The target is HxsD, a His-Xaa-Ser system protein from Pseudomonas. Its binding site runs along a mostly helical surface and takes in a neighbouring strand and loop.

Target sequence: MNWPVIMHVCEAAYPLGVVQRAAYSLADTLAIEVSVETGQVKLSIFPSQDQLTLPSARVRPLVMHHLNDFALRNHINRETAGLREVLARAALTGCGLPQ

The starting design is a helical minibinder of 94 residues: SSEIEKFIEKRVEKNTKIVEEMIKVSGYSLDEPDVKEIIEEMKKDIKEMFGEIVFLLKKGAKKGEPEKIAEFMKKYGDFSDEDLETLKSILSSS

Backbone model:
């Protein structure tokens, strides 16, 4: 397997913040360099260790799984305007919703 | 209850389509076994997330005002008017 493994994802579907969180979540296994190109986010993927046991054919599915998990959570948070966070804080303080 | 389940099912359907589009732009076919497994896991995650959101909204509504919750969701959220009416109904029931 030749490194780096290069992936491009659509920035509209995977905003930079999503990609950066996914990259951070994989830091024990993969070192991921992230850059923005016109309408795309480029991932340059290296092993975090000299002797990575992860087969190279499993790198893209692993990264995609993490990307999709963070993108889904980001989208649901946007869809609900961060309401889950606000209501959880309100329940802890006994206050109502912000006005 | 049945109204809450319908609301969550609509959210699952909407968000599943969004997940499918995100997977396709990444170069996967939706027919691949690995992709099908990912989609089914994400459907469960969507259902759980919206279950939590409905639970927290009902908890907040008991302390406050269902209409203000709906106005906040309309102003800052991504809900249709139909979805907001369903949500108001859920939050107004005791």
């Amino acid at each position: 397997m030749n490194w780096p493994v290069i992936m491009h994802v659509c920035e509209a579907a995977y905003p930079l913040g999503v990609v950066q969180r996914a990259a951070y979540s994989l830091a024990d296994t993969l070192a991921i360099e992230v850059s923005v190109e016109t309408g795309q986010v480029k991932l340059s993927i290296f092993p975090s260790q000299d002797q990575l046991t992860l087969p190279s054919a499993r790198v893209r599915p692993l990264v995609m799984h993490h990307l999709n998990d963070f993108a889904l959570r980001n989208h649901i948070n946007r869809e609900t305007a961060g309401l889950r966070e606000v209501l959880a804080r309100a329940a802890l303080t006994g206050c109502g919703l912000p006005q | 209850s049945s109204e809450i389940e319908k609301f969550i099912e609509k959210r699952v359907e909407k968000n599943t389509k969004i997940v499918e589009e995100m997977i396709k732009v990444s170069g996967y076919s939706l027919d691949e076994p690995d992709v099908k497994e990912i989609i089914e896991e994400m459907k469960k995650d969507i259902k759980e997330m919206f279950g939590e959101i409905v639970f927290l909204l009902k908890k907040g509504a008991k302390k406050g005002e269902p209409e203000k919750i709906a106005e906040f969701m309309k102003k800052y959220g991504d809900f249709s008017d139909e979805d907001l009416e369903t949500l108001k109904s859920i939050l107004s029931s005791s």

All structures and outcomes here are computed, not measured. Each trial mutates the template, meaning the best design so far, and only a variant predicted to do better replaces it.

## Trial 1

Where does F50Y land relative to the starting template? Above it in predicted binding, so it is kept. Like phenylalanine, the binder's Tyr50 rests against the target's Ile76 and Thr80, but it also hydrogen-bonds to Glu79. The added hydroxyl probably helps by supplying a polar partner without sacrificing the ring's packing.

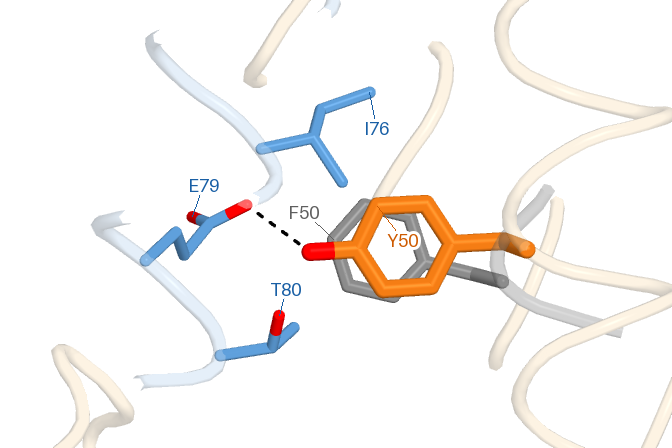
F50Y beside the target's Ile76, Glu79 and Thr80, with the old side chain gray, the new one orange and target residues blue. These views use one predicted model apiece and draw its polar contacts as dashes; the text follows the consensus of the predictions, so the two can differ.

## Trial 2

Could you say whether I53L is favourable? It is predicted to be unfavourable. The binder's Ile53, in helix 2, only grazes the target's Ile76 and Thr80, and the leucine variant has no reliable pose. Branching may matter, but such light contacts do not explain the loss.

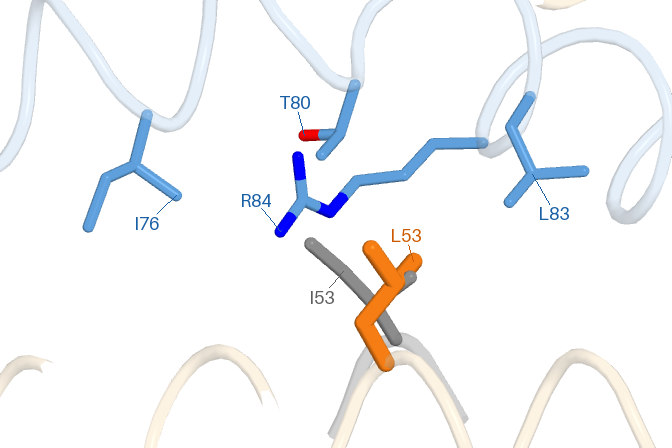
I53L near the target's Ile76, Thr80, Leu83 and Arg84.

## Trial 3

Were the binder to carry M49E + I69V, how would it fare? Likely worse than the template. Its Met49 lies against the target's Arg73 and Ile76, and its Ile69 against Leu97. The variant cannot be placed confidently. Either a charge beside Ile76 or a shorter side chain at Leu97 could weaken hydrophobic packing.

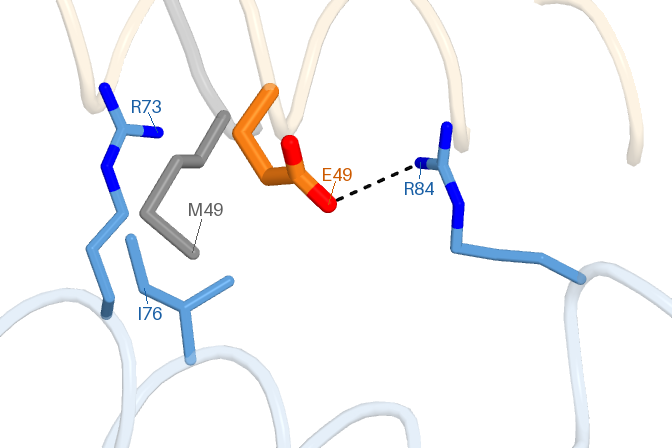
M49E with the target's Arg73, Ile76 and Arg84.

## Trial 4

Briefly, what does N15Q + Y50K do to binding? It is predicted to impair it greatly. The binder's Asn15, in helix 1, touches the target's Leu72 and hydrogen-bonds to His75 and Glu79. The variant has no dependable pose. Losing the Tyr50 ring over Ile76 and Thr80 is a plausible cause, but the longer amide may contribute.

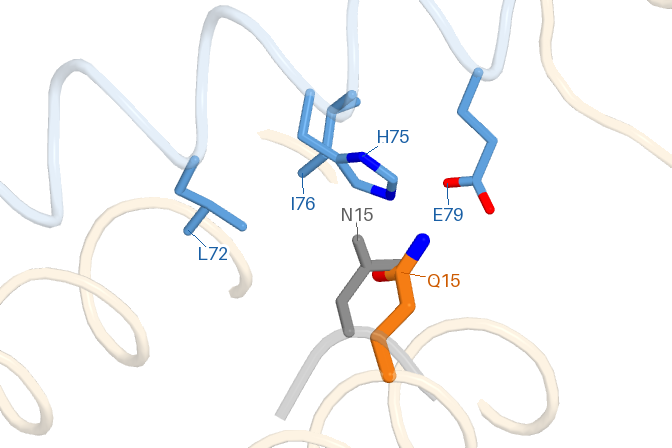
N15Q laid onto the template's pose, with the target's Leu72, His75, Ile76 and Glu79.

## Trial 5

In which direction does E32D + Y76D move binding? Downward, by prediction. The binder's loop residue Glu32 forms a salt bridge with the target's Arg60, while the shorter aspartate holds no steady contact. In binder helix 3, Tyr76 skims the target's Arg78 and Ala81, whereas Asp76 hydrogen-bonds to the Gly82 backbone. That bond may not repay the lost bridge, and the binder's Asn15 also loses its bond to Glu79.

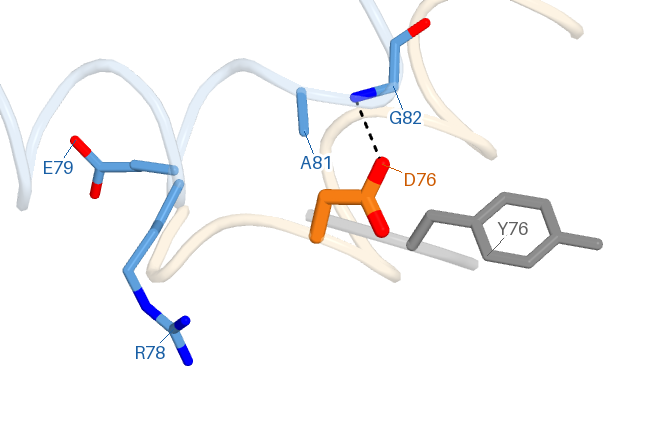
Y76D near the target's Arg78, Glu79, Ala81 and Gly82.

## Trial 6

Where does S26P + I38V land? Far below the template in predicted binding, with no trustworthy pose. The binder's Ser26 touches the target's Val9 and hydrogen-bonds to the Cys10 backbone, while its Ile38 sits against Pro61, Met64 and His65. Proline lacks the hydroxyl and may distort helix 1, and valine fills less space. Either could be responsible.

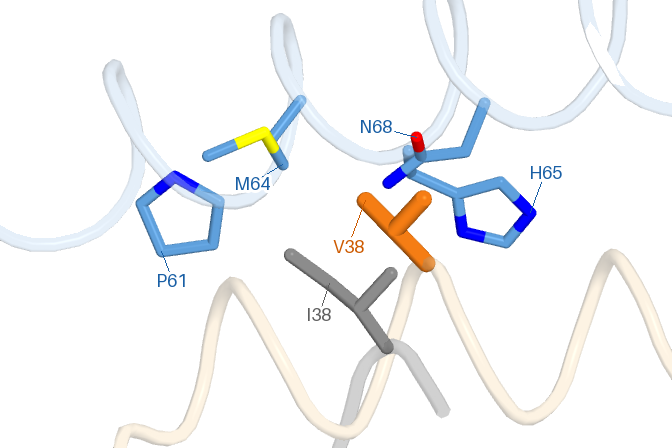
I38V laid onto the template's pose, with the target's Pro61, Met64, His65 and Asn68.

## Trial 7

Is M42K a favourable change? Yes, strongly so in the prediction, and it joins the template. The binder's Met42, in helix 2, contacts the target's Asn68, Asp69 and Leu72. Lysine keeps the packing with Asn68 and Leu72 and forms a salt bridge to Asp69. Its positive tip may be especially useful because the binder's own Asp45 lies close to that acid.

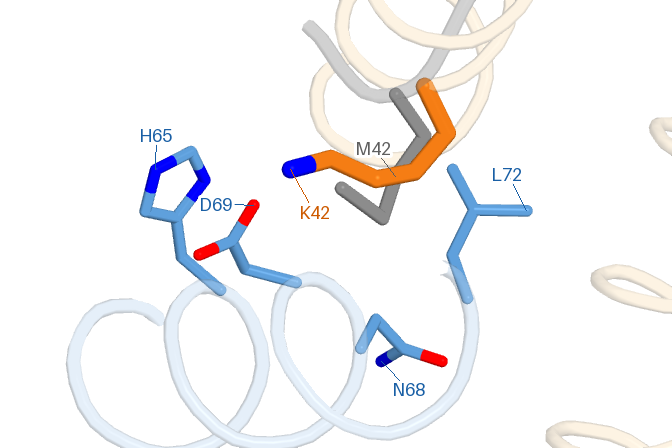
M42K with the target's His65, Asn68, Asp69 and Leu72.

## Trial 8

How would a binder carrying F72I + Y76G fare? Likely worse than the template. In binder helix 3, Phe72 meets the target's Ala81 and Leu83, whereas Ile72 meets Val86. Gly76, like the tyrosine before it, only brushes the target. Glycine may loosen the helix, but this trial cannot separate the two mutations.

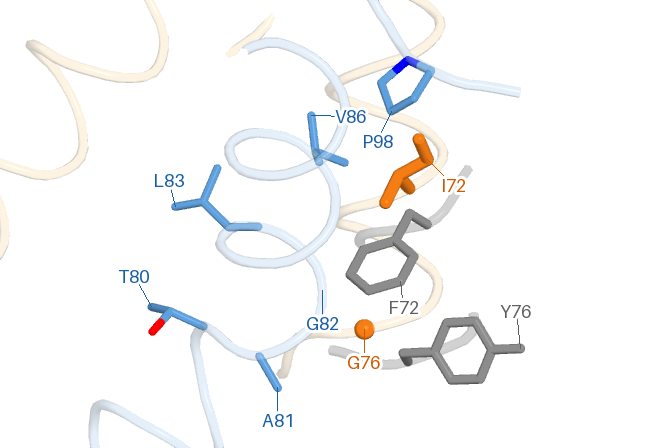
F72I + Y76G near the target's Ala81, Gly82, Leu83 and Val86.

## Trial 9

What does V25A + I69V do to binding? It is predicted to impair it severely. The binder's Val25 leans on the target's Cys10, and its Ile69 on Leu97. Both mutations trim hydrophobic side chains, and no convincing pose emerges. I69V has now appeared in two losing pairs, making it suspect without isolating its effect.

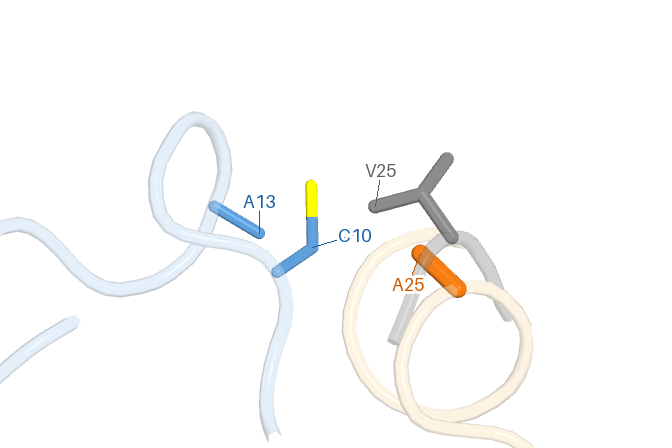
V25A beside the target's Cys10 and Ala13.

## Trial 10

Which way does N15M + D78K shift binding? Upward in the prediction, and both mutations are kept. The binder's Met15 trades asparagine's hydrogen bonds for packing across the target's Leu72, His75, Ile76 and Glu79. At binder loop position 78, lysine preserves a backbone hydrogen bond to the target's Glu79 and removes aspartate's like-charge pairing with it, though it now approaches the positive Arg78. Broader packing, charge relief or both could explain the gain.

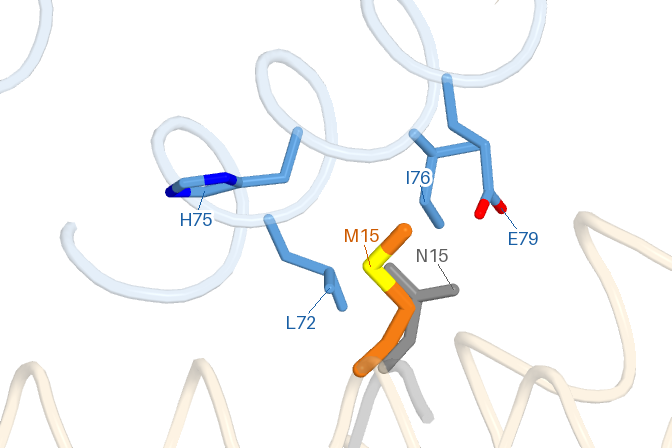
N15M with the target's Leu72, His75, Ile76 and Glu79.

## Trial 11

Where does Y76W + K78Q land? Far below the template in predicted binding, and its placement is uncertain. The binder's Tyr76 only just reaches the target's Ala81, while its Lys78 lies along Arg78 and Glu79. Tryptophan may be too bulky, or glutamine may forfeit a useful charge near Glu79.

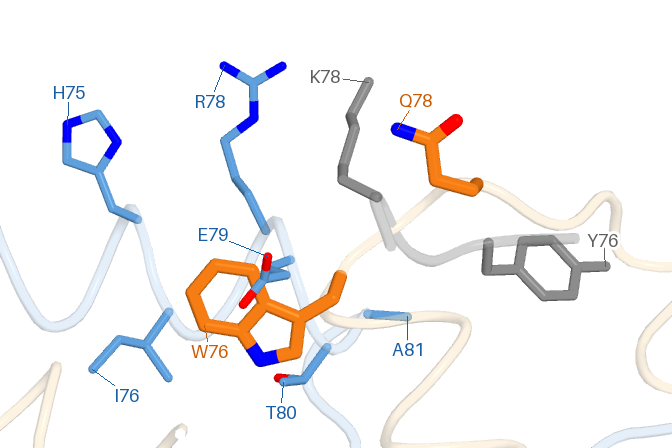
Y76W + K78Q laid onto the template's pose, with the target's Arg78, Glu79, Thr80 and Ala81.

## Trial 12

Would E41N + Y76L be favourable? No, the prediction is unfavourable. At binder position 41, both glutamate and asparagine merely graze the target's His65. Leu76 settles against the target's Thr80, but the binder's Phe79 loses that contact and its Lys78 loses the backbone bond to Glu79. This suggests a disturbed binder loop, though neither mutation is tested alone.

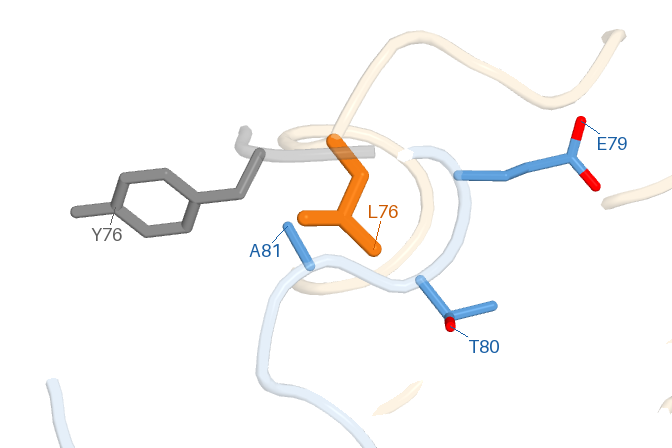
Y76L near the target's Glu79, Thr80 and Ala81.

## Trial 13

Were the binder to carry F79E, how would it fare? Likely far worse than the template. Its loop residue Phe79 rests on the target's Glu79 and Thr80, and the variant has no reliable pose. Glutamate removes the ring and brings negative charge toward a target acid, both probably costly.

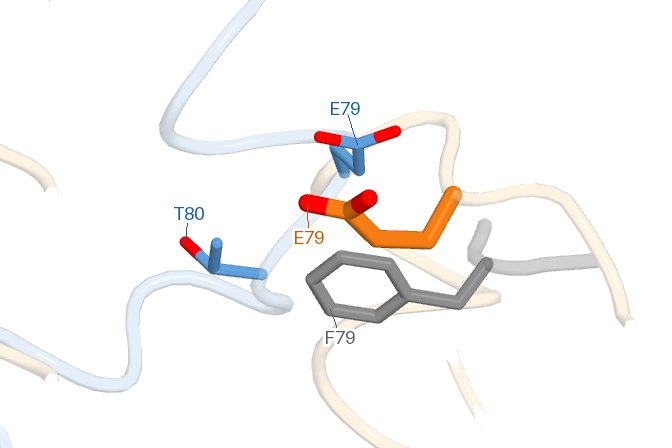
F79E laid onto the template's pose, with the target's Glu79 and Thr80.

## Trial 14

Briefly, how does M22Y affect binding? It is predicted to impair it greatly. The binder's Met22, in helix 1, nestles among the target's Ala13, Tyr14, Ala71 and His75. With tyrosine, no dependable pose is found. A rigid ring may not fit where a slender, flexible chain does.

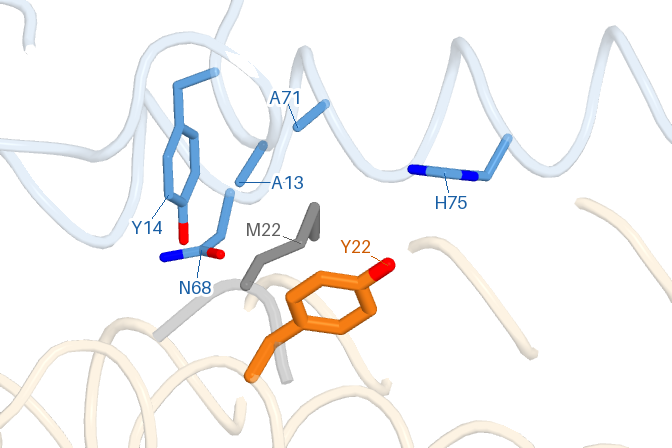
M22Y laid onto the template's pose, with the target's Ala13, Tyr14, Ala71 and His75.

## Trial 15

In which direction does E41Q + F72I move binding? Upward, by prediction, and both are carried forward. The binder's Gln41 sits against the target's His65, which glutamate only brushed. Its Ile72 exchanges phenylalanine's contact with Leu83 for Gly82, Glu85, Val86 and Arg89, while its Ile53 and Leu56 now reach Leu83. This repacking may drive the gain, but F72I also belongs to the losing pair in trial 8, so it cannot take sole credit.

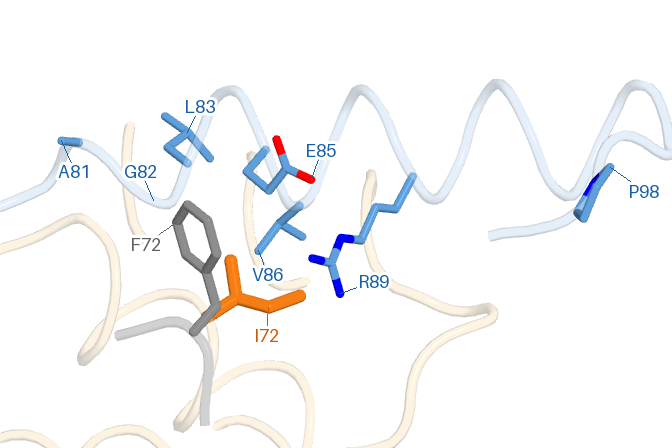
F72I with the target's Gly82, Leu83, Glu85, Val86 and Arg89.

## Trial 16

Where does M22F land? Far below the template in predicted binding. The binder's Met22 fits against the target's Ala13, Tyr14 and Ala71, while the phenylalanine variant cannot be placed confidently. Since tyrosine fares similarly, the likely obstacle is the ring rather than the hydroxyl.

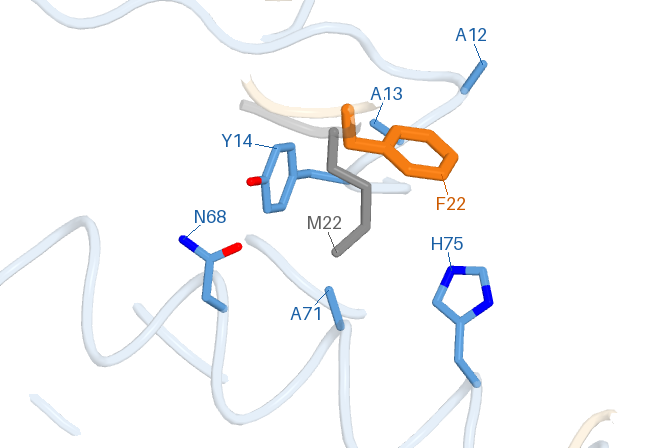
M22F laid onto the template's pose, with the target's Ala13, Tyr14 and Ala71.

## What the target wants

The best design comes from trial 15 and carries N15M + E41Q + M42K + F50Y + F72I + D78K. It is predicted to bind far better than the start, with a confidently modelled interface.

Final sequence: SSEIEKFIEKRVEKMTKIVEEMIKVSGYSLDEPDVKEIIEQKKKDIKEMYGEIVFLLKKGAKKGEPEKIAEIMKKYGKFSDEDLETLKSILSSS

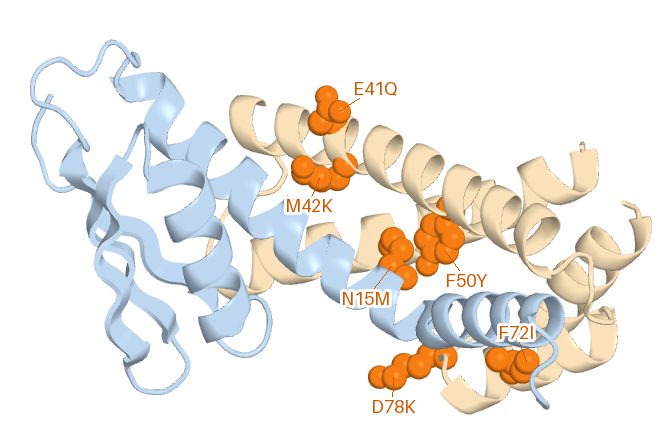
The final complex, with the target pale blue, the binder pale orange and side chains that differ from the start as orange spheres.

The predictions favor hydrophobic packing along the target's helices, with polar groups matched to nearby acids. Single mutations give the clearest guidance. On the binder, they favor Lys42 for the target's Asp69, Tyr50 for Ile76, Thr80 and Glu79, flexible Met22 for Ala13, Tyr14 and Ala71, Phe79 against Glu79 and Thr80, and isoleucine over leucine at 53.

Paired mutations give more tentative support to binder Met15 with Lys78 around the target's Glu79, and to Gln41 at His65 with Ile72 at Val86. They also suggest retaining the binder's hydrophobic Val25, Ile38, Met49 and Ile69, its hydrogen-bonding Ser26, and the reach of its Glu32 toward the target's Arg60.

The predictions argue against aromatic rings at binder position 22 and an acid at 79. Replacing the binder's Tyr76 also calls for caution, since every variant that does so ranks lower, though always alongside another mutation.